# PH domain-containing protein (Marininema): minibinder design notes

The target is a PH domain-containing protein from Marininema, and the binder is a 68-residue minibinder.

Target sequence: MPTTLEFDIKATKEQLFTHLESEEHVKKWFETLEKLQIESVMHDGAIRKGSPLTMEVRSGKVSQTFQGEVIAYRKPELFGIRLQLTHIIVDLFIEFINKKNGVQLQCDCEIGIPEGANQVRARLRSWQVKHLLYTRLKRLKSIAEKEKVSV

Starting binder sequence, the first baseline: DEEDEEVFESYAERYKYYVLKVGDPDAELILALNVYSYFSKNPKYLDRFFEFINELEAEEEEEERRRR

Predicted structure:
Amino acid sequence: MPTTLEFDIKATKEQLFTHLESEEHVKKWFETLEKLQIESVMHDGAIRKGSPLTMEVRSGKVSQTFQGEVIAYRKPELFGIRLQLTHIIVDLFIEFINKKNGVQLQCDCEIGIPEGANQVRARLRSWQVKHLLYTRLKRLKSIAEKEKVSV
Amino acid sequence: DEEDEEVFESYAERYKYYVLKVGDPDAELILALNVYSYFSKNPKYLDRFFEFINELEAEEEEEERRRR
């Protein structure tokens, strides 16, 4: 069953989208991120659907590395990734929709449990993902609003 | 606070016991549900719990590797 999170943010779509595209920017709101590499499959270095990605995240005393790919990309409105986590596969879609007083961030999280996976651990990992999404996107909102758009 | 710290440590100790010593997935789920429910509005403790689970999983993998 998919999970949808919504945040109303006083920022622009371009500002927010920039915060999704690189390790430097993602680390500002996802502090336990140690590495985010999105490989370009194009000569110009551009990110697009199909771009492989590697994510490394610190969790207490251990570090976890995940492989994935970009599954949706339409700058500055839509960014989607698929991540191969322990016990689960996660599809994340982040969309920015203009509203009267800012932008609404919509995050759709779809979790698949591979055949043969440990069902209890898969459920626990799913809770962890949803918890991280909520707390980290809330932090993104806070950071983006503090940067105050001057355009 | 001090009471929340004692509750967390009690759950963590019981969780580790049922995961590492007994291997009871139903007990693991029930304990995790209780932690999530108790700390549902305290994201720092939920962060710590998930870190604890990830560290425990790494310990399980290391023990399994040594037995091979």

Every structure and every outcome on this page is computed by a prediction model; none has been tested at the bench.

## Around W127

The first design carries two binder mutations, Y36→K on helix 2 and F50→Y on helix 3. Predicted affinity increases, and both mutations enter the baseline. Y36 has no steady contact with the target, whereas K36 lies against target W127. Y50 keeps the contacts F50 had, with W127, Q128 and H131. A likely reason is the extra contact from lysine's long chain, though the two mutations are not separated here.

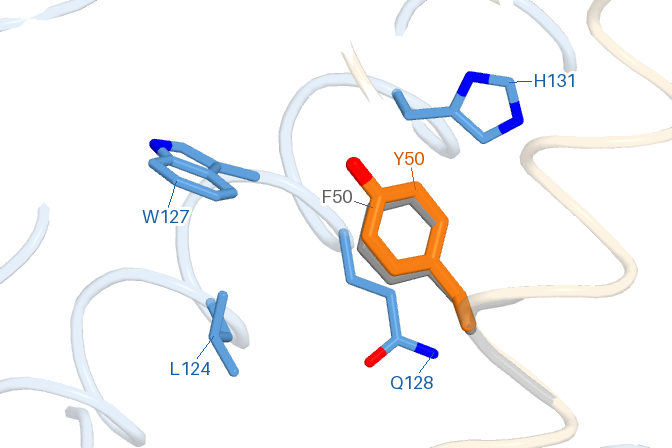
Close-up of F50→Y, with the old side chain in gray, the new one in orange and target residues L124, W127, Q128 and H131 in blue. Throughout, dashed lines are the polar contacts of just the one model drawn; the text goes by what most predictions agree on, which may be fewer bonds.

The next design combines D26→E and L33→R, both on helix 2 of the binder. Computed binding is essentially unchanged, so the baseline stays as it was. Residue 26 has no steady target contact in either form. L33 rests on target W127, and R33 still does, but its positive charge now sits close to that of target R123. The kept contact and the new repulsion may roughly cancel.

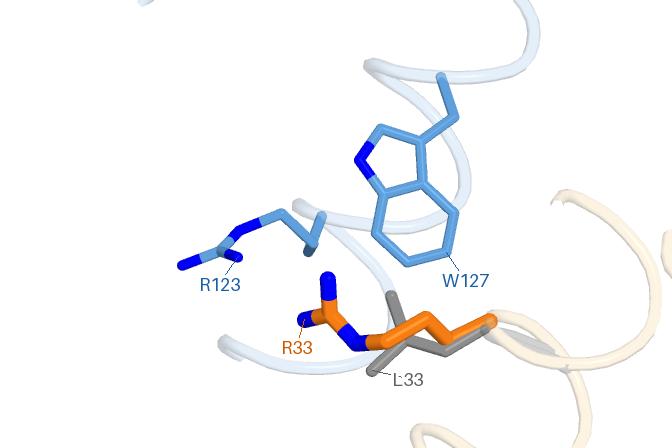
Close-up of L33→R, with target residues R123 and W127.

## The R121 salt bridges and the strand surface

A single mutation follows on helix 3: E60→L. It is predicted to weaken binding severely, and it is not kept. E60 forms a salt bridge with target R121, while L60 only grazes that residue. Binder P25 picks up a contact with V120, which evidently doesn't compensate. Leucine has no charge to pair with arginine, and that is the probable cause.

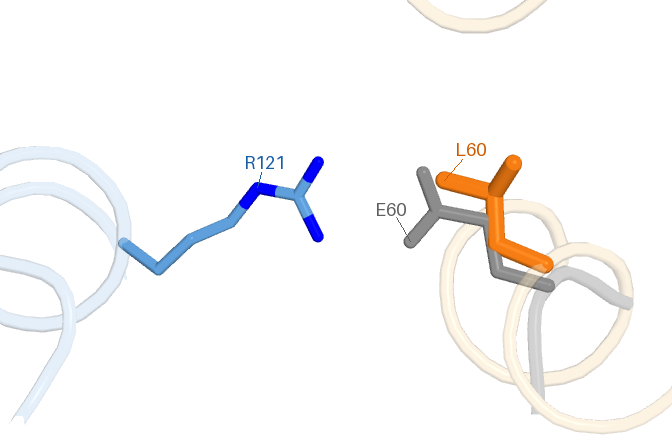
Close-up of E60→L, with target residue R121.

Four mutations come together in the next design: K21→E on helix 1, L33→R on helix 2, and I53→V and N54→V on helix 3. It is a better predicted binder, and all four join the baseline. E21 touches nothing on the target, and R33 again combines contact with W127 and closeness to R123. V53 settles against L124, which I53 hardly reached. N54 hydrogen-bonds to S59 and R125; V54 gives those bonds up, keeps its contacts with S59 and Q64, and adds V62. Nearby, D47 gains a salt bridge with R136. The small nonpolar valines may suit V62 and L124, but the gain belongs to the set.

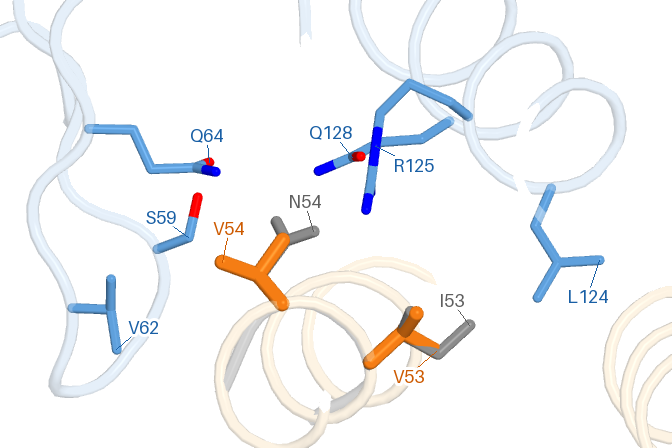
Close-up of N54→V and I53→V, with target residues S59, V62, Q64, L124, R125 and Q128.

P25→F, E28→F and R33→Y on helix 2 are then tried with E51→A on helix 3. Computed binding goes down sharply, and the baseline stands. E28 contacts V120 and R121 and forms a salt bridge with R121; F28 keeps only V120. Y33 stays on W127 without the positive charge near R123, F25 merely brushes V120 and R121, and A51 keeps S59 but loses G60. The missing charge pair at position 28 is a plausible contributor, though four changes are mixed.

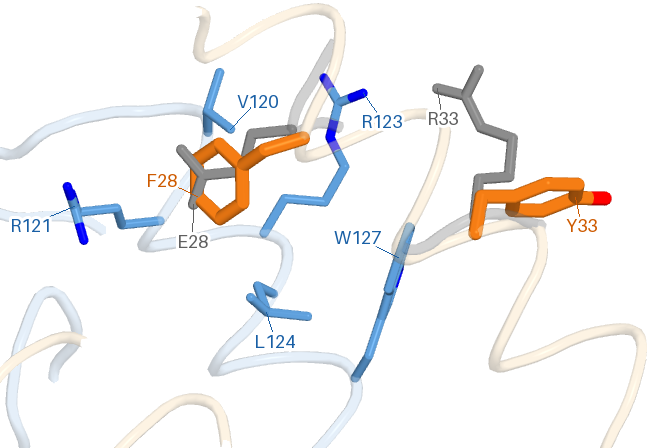
Close-up of E28→F and R33→Y, with target residues V120, R121, R123, L124 and W127.

In the next design E51→A returns, paired with K16→R on helix 1. Predicted affinity barely moves, and neither mutation is adopted. Residue 16 has no steady target contact before or after. E51 lies against S59 and G60, and A51 retains only S59. The acid at 51 makes no listed charge pair or hydrogen bond, which may be why its removal costs so little.

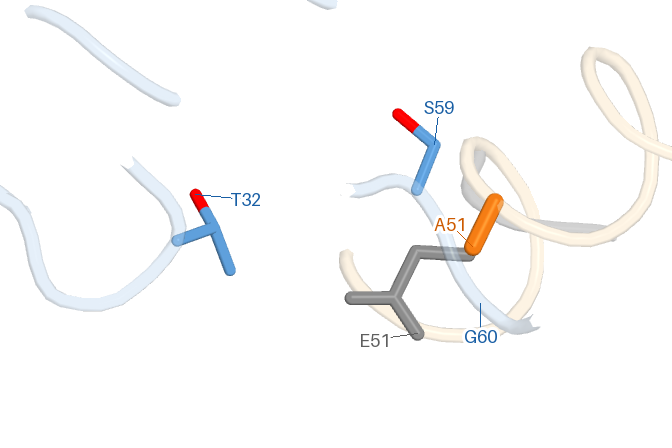
Close-up of E51→A, with target residues T32, S59 and G60.

## Helix 2 and the acids of helix 3

This design changes L29→R and A32→L on helix 2, and L46→F and E60→D on helix 3. It is a far poorer predicted binder, and the baseline is unchanged. In the baseline, L29 contacts V120, R123 and W127, A32 meets L124, L46 meets H131, and E60 pairs with R121. The model settles on no dependable placement for the variant, so its new contacts can't be read. An arginine at 29 would bring positive charge towards R123, which may contribute.

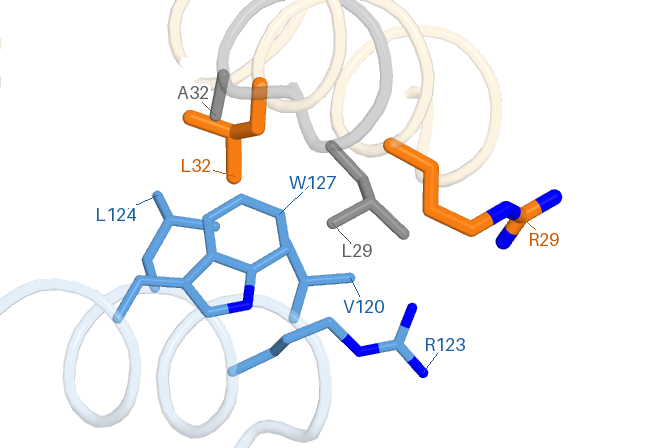
Close-up of L29→R and A32→L, with the variant laid onto the earlier design's pose beside target residues V120, R123, L124 and W127.

E57→P, alone on helix 3, is expected to hurt binding badly, and it is dropped. E57 hydrogen-bonds to H87, contacts R121, and forms salt bridges with both R121 and R125. No reliable pose emerges with P57. Proline removes the negative charge and also tends to break helices, so either effect could be responsible.

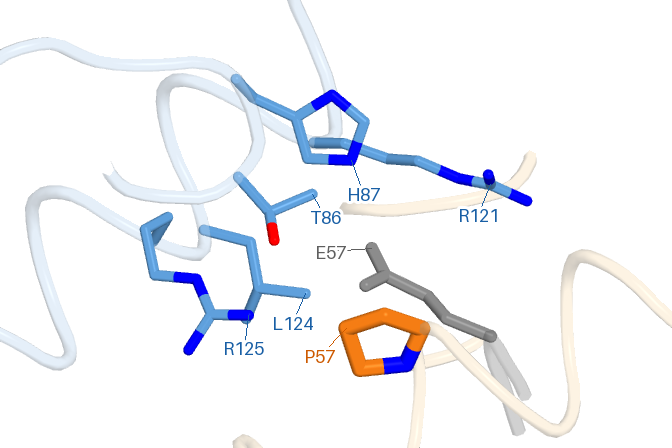
Close-up of E57→P, with target residues T86, H87, R121, L124 and R125.

Next come L29→K on helix 2 and Y50→F on helix 3. Together they are predicted to weaken binding strongly, and the baseline remains. K29 holds V120 but loses W127, and its positive charge sits near that of R123. F50 keeps W127, Q128 and H131 and adds L124, while Y15 and A32 both let go of L124. Repulsion at position 29 is a reasonable suspect, but the pair is not separated.

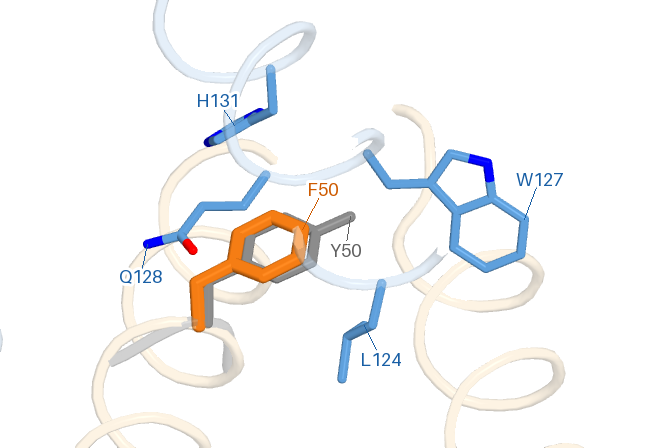
Close-up of Y50→F, with target residues L124, W127, Q128 and H131.

## Helix 3 over the strands, and positions off the interface

L56→V is a single mutation on helix 3. Computed binding goes up, and V56 is carried forward. Neither L56 nor V56 has a steady contact with the target. The visible change is at neighboring E57, whose side chain now rests on H87 rather than R121 while its salt bridges with R121 and R125 persist. These contacts don't really explain the gain.

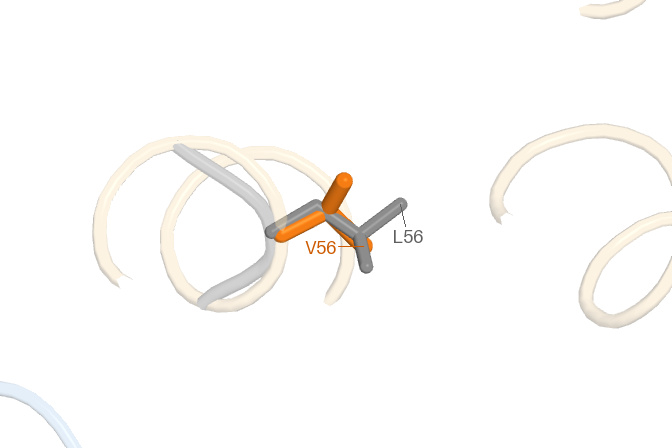
Close-up of L56→V, where no target residue is close enough to be drawn.

P25→L on helix 2 and V54→Y on helix 3 make up the following design. Predicted affinity decreases by a wide margin, so V54 and P25 stay. L25 gains N118 and V120. Y54 reaches F66, R125 and Q128 and keeps S59 and Q64, but it loses V62. Elsewhere, E28 no longer rests on V120 or R121, and E57 leaves H87. More contacts at the mutated positions don't bring a better prediction; tyrosine's bulk may disturb the surrounding fit.

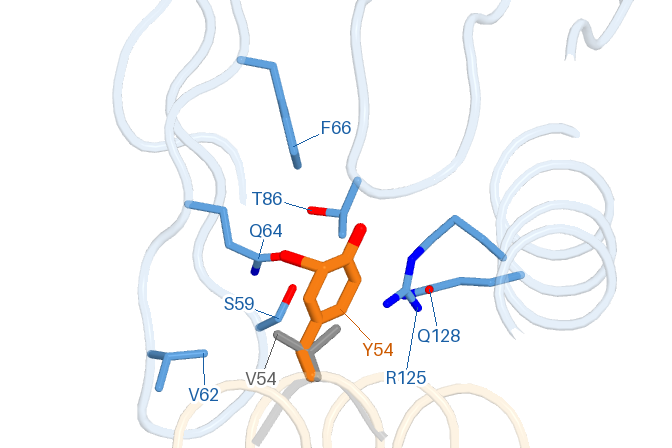
Close-up of V54→Y, with target residues S59, V62, Q64, F66, T86, R125 and Q128.

On helix 2, N34→A is tested by itself. Computed binding stays level, and N34 is retained. Neither side chain steadily touches the target, which fits the flat result.

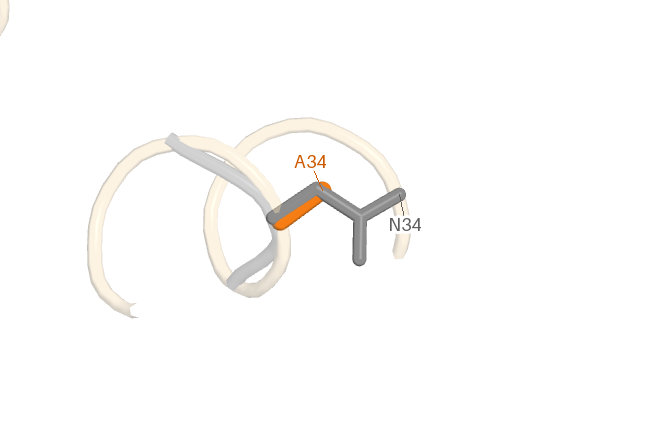
Close-up of N34→A, where no target residue is close enough to be drawn.

## The arginine cluster and the G60 loop

L29→M, A32→M and R33→K on helix 2 are combined with E57→R on helix 3. This is a much poorer predicted binder, and the baseline holds. The model offers no trustworthy pose, so the new contacts are unknown. What is at stake is clearer: E57 bonds to H87 and pairs with R121 and R125. Arginine there would place like charge beside two target arginines, a likely but unisolated problem.

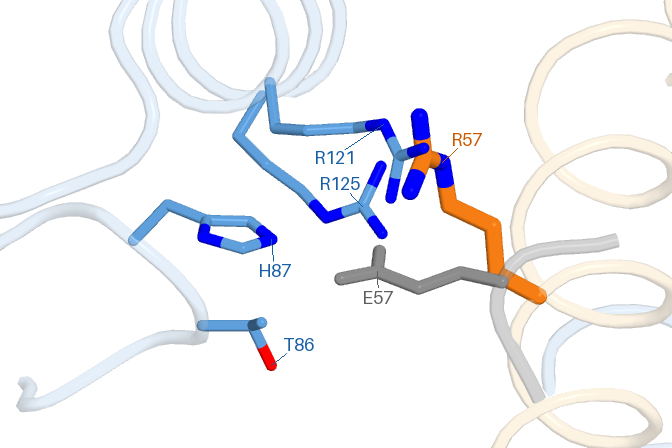
Close-up of E57→R, with the variant laid onto the earlier design's pose beside target residues T86, H87, R121 and R125.

Another fourfold design has A32→E on helix 2 with Y50→A, E51→V and E55→W on helix 3. It is expected to hurt binding heavily, and nothing is kept. Again no pose is dependable. The baseline has A32 on L124, Y50 on W127, Q128 and H131, E51 on S59 and G60, and E55 on G60, K61 and V62 with a hydrogen bond to the K61 backbone. Y50→A removes a large aromatic side chain, which may matter, but the contacts can't apportion the loss.

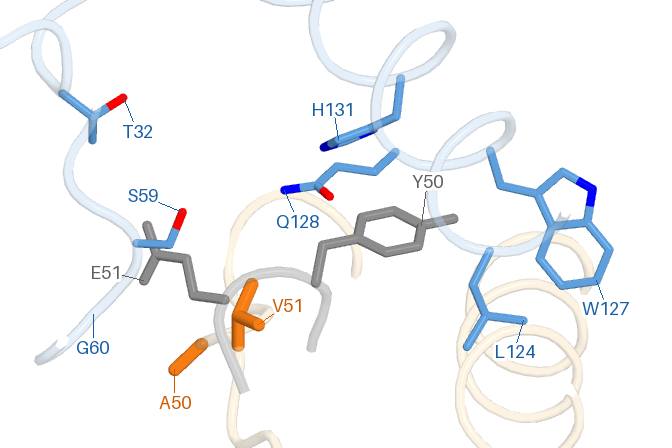
Close-up of Y50→A and E51→V, with the variant laid onto the earlier design's pose beside target residues T32, S59, G60, L124, W127, Q128 and H131.

E51→R then stands alone on helix 3. It is predicted to weaken binding, and E51 stays. R51 keeps S59 but loses G60, and neighboring E55 also moves off G60. Since A51 loses G60 too with little predicted effect, arginine's size or positive charge is the likelier difficulty.

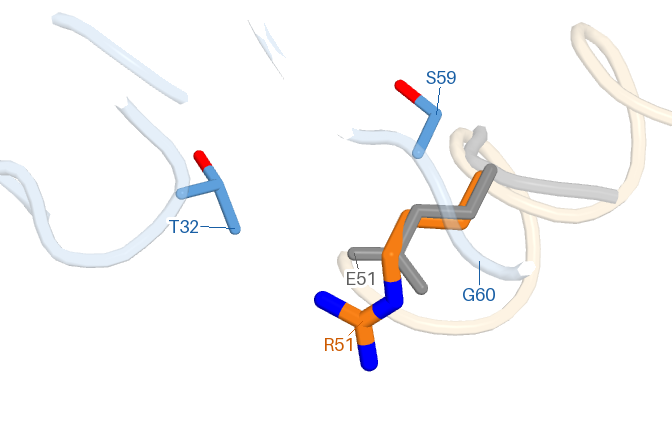
Close-up of E51→R, with target residues T32, S59 and G60.

P25→W on helix 2 is paired with E55→Q on helix 3. Computed binding goes down, and the baseline is unaltered. W25 contacts N118. Q55 keeps V62 but loses G60, K61 and the side-chain hydrogen bond to the K61 backbone. E28 also leaves V120, and E51 leaves G60. Losing the negative charge beside K61 may contribute, though W25 could too.

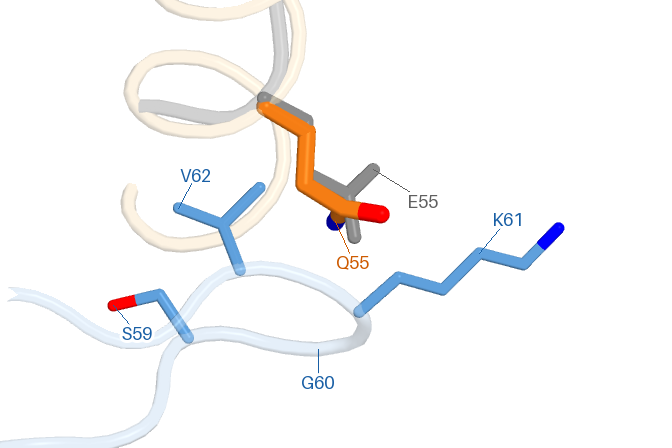
Close-up of E55→Q, with target residues S59, G60, K61 and V62.

## H131, R136 and the far end of the helix

E28→D on helix 2 and D47→S on helix 3 are tried together. Predicted affinity falls steeply, and both acids are retained. D28 just skims R121, without E28's salt bridge. S47 hydrogen-bonds to H131 through both side chain and backbone, but loses D47's salt bridge with R136. Aspartate is shorter than glutamate and serine is uncharged, so two lost charge pairs are the probable reason.

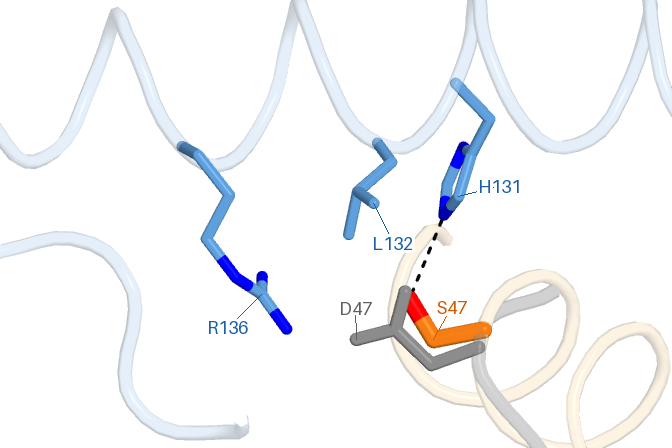
Close-up of D47→S, with target residues H131, L132 and R136.

Helix 3 next receives V53→T and E57→D. The result is a poorer predicted binder, and neither is adopted. T53 stays on L124 and adds hydrogen bonds to R125 and Q128. D57 keeps its hydrogen bond to H87 and both salt bridges, but no longer rests on H87. On helix 2, L29 loses V120 and W127, and A32 loses L124. Those nonpolar losses may outweigh the new polar contacts.

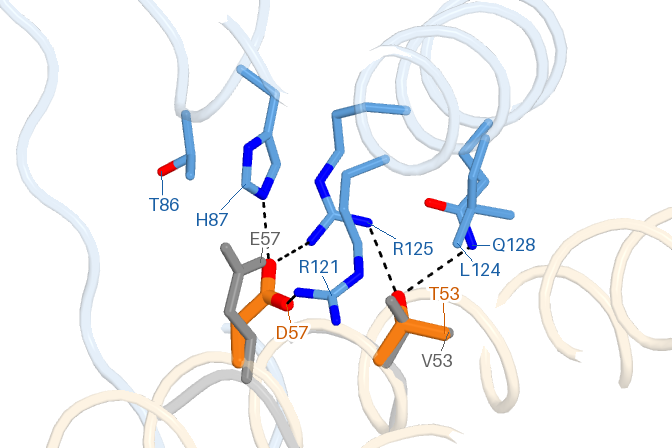
Close-up of E57→D and V53→T, with target residues T86, H87, R121, L124, R125 and Q128.

L46→W, on helix 3, is made alone. It is predicted to weaken binding greatly, and L46 remains. W46 still contacts H131, as leucine does, but Y15 loses L124 and E28 loses its contacts with V120 and R121 apart from the salt bridge. The larger side chain may upset the fit around it.

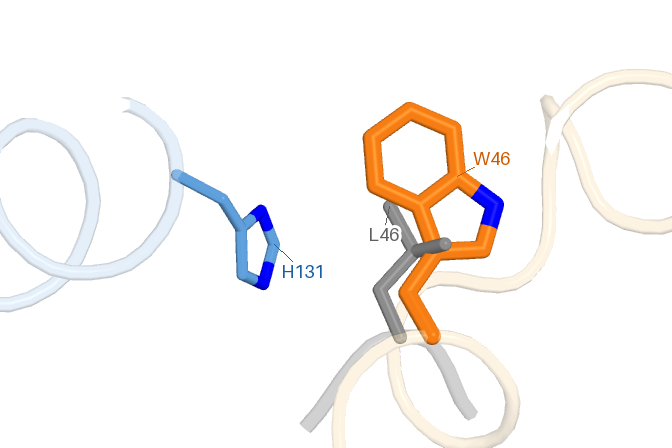
Close-up of L46→W, with target residue H131.

The overall best is the design that adds L56→V, and its predicted affinity is far higher than the starting binder's. It carries K21→E, L33→R, Y36→K, F50→Y, I53→V, N54→V and L56→V.

Final binder sequence: DEEDEEVFESYAERYKYYVLEVGDPDAELILARNVKSYFSKNPKYLDRFYEFVVEVEAEEEEEERRRR

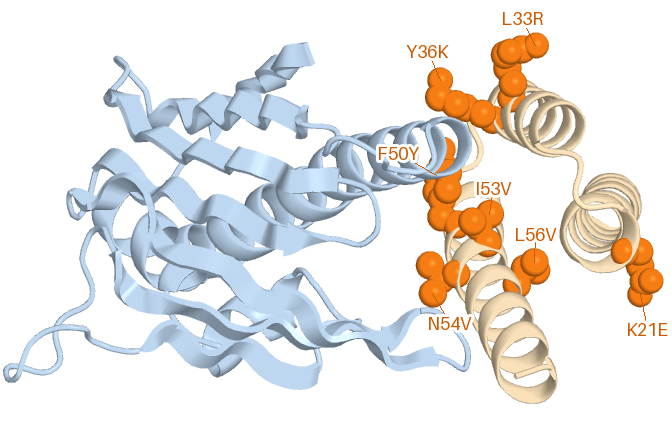
The whole final complex, with the target in pale blue, the binder in pale orange and the side chains that differ from the start as orange spheres.

## What this target wants from a binder

The predictions favor negative charge facing the target's arginines. E60 is the clearest case, since leucine alone there is costly. E28 and E57 also pair with R121, and E57 with R125 as well; their replacements do poorly, although most come in combinations and E57→P may also disturb the helix. D47 fits H131 and R136, with the same caution about combinations.

Around W127, the predictions favor nonpolar L29, aromatic Y50 and the long chains of R33 and K36. Positive charge at 29 looks unwise near R123, yet R33 is tolerated there. Keep L46, because tryptophan is predicted to be much worse.

Over the strands, compact V53 and V54 are favored as part of a set, and tyrosine at 54 appears in a much weaker design. E55 seems worth keeping for K61. Position 51 appears to accept alanine but not arginine. V56 helps for reasons the contacts don't show, a reminder that a residue off the interface can still matter.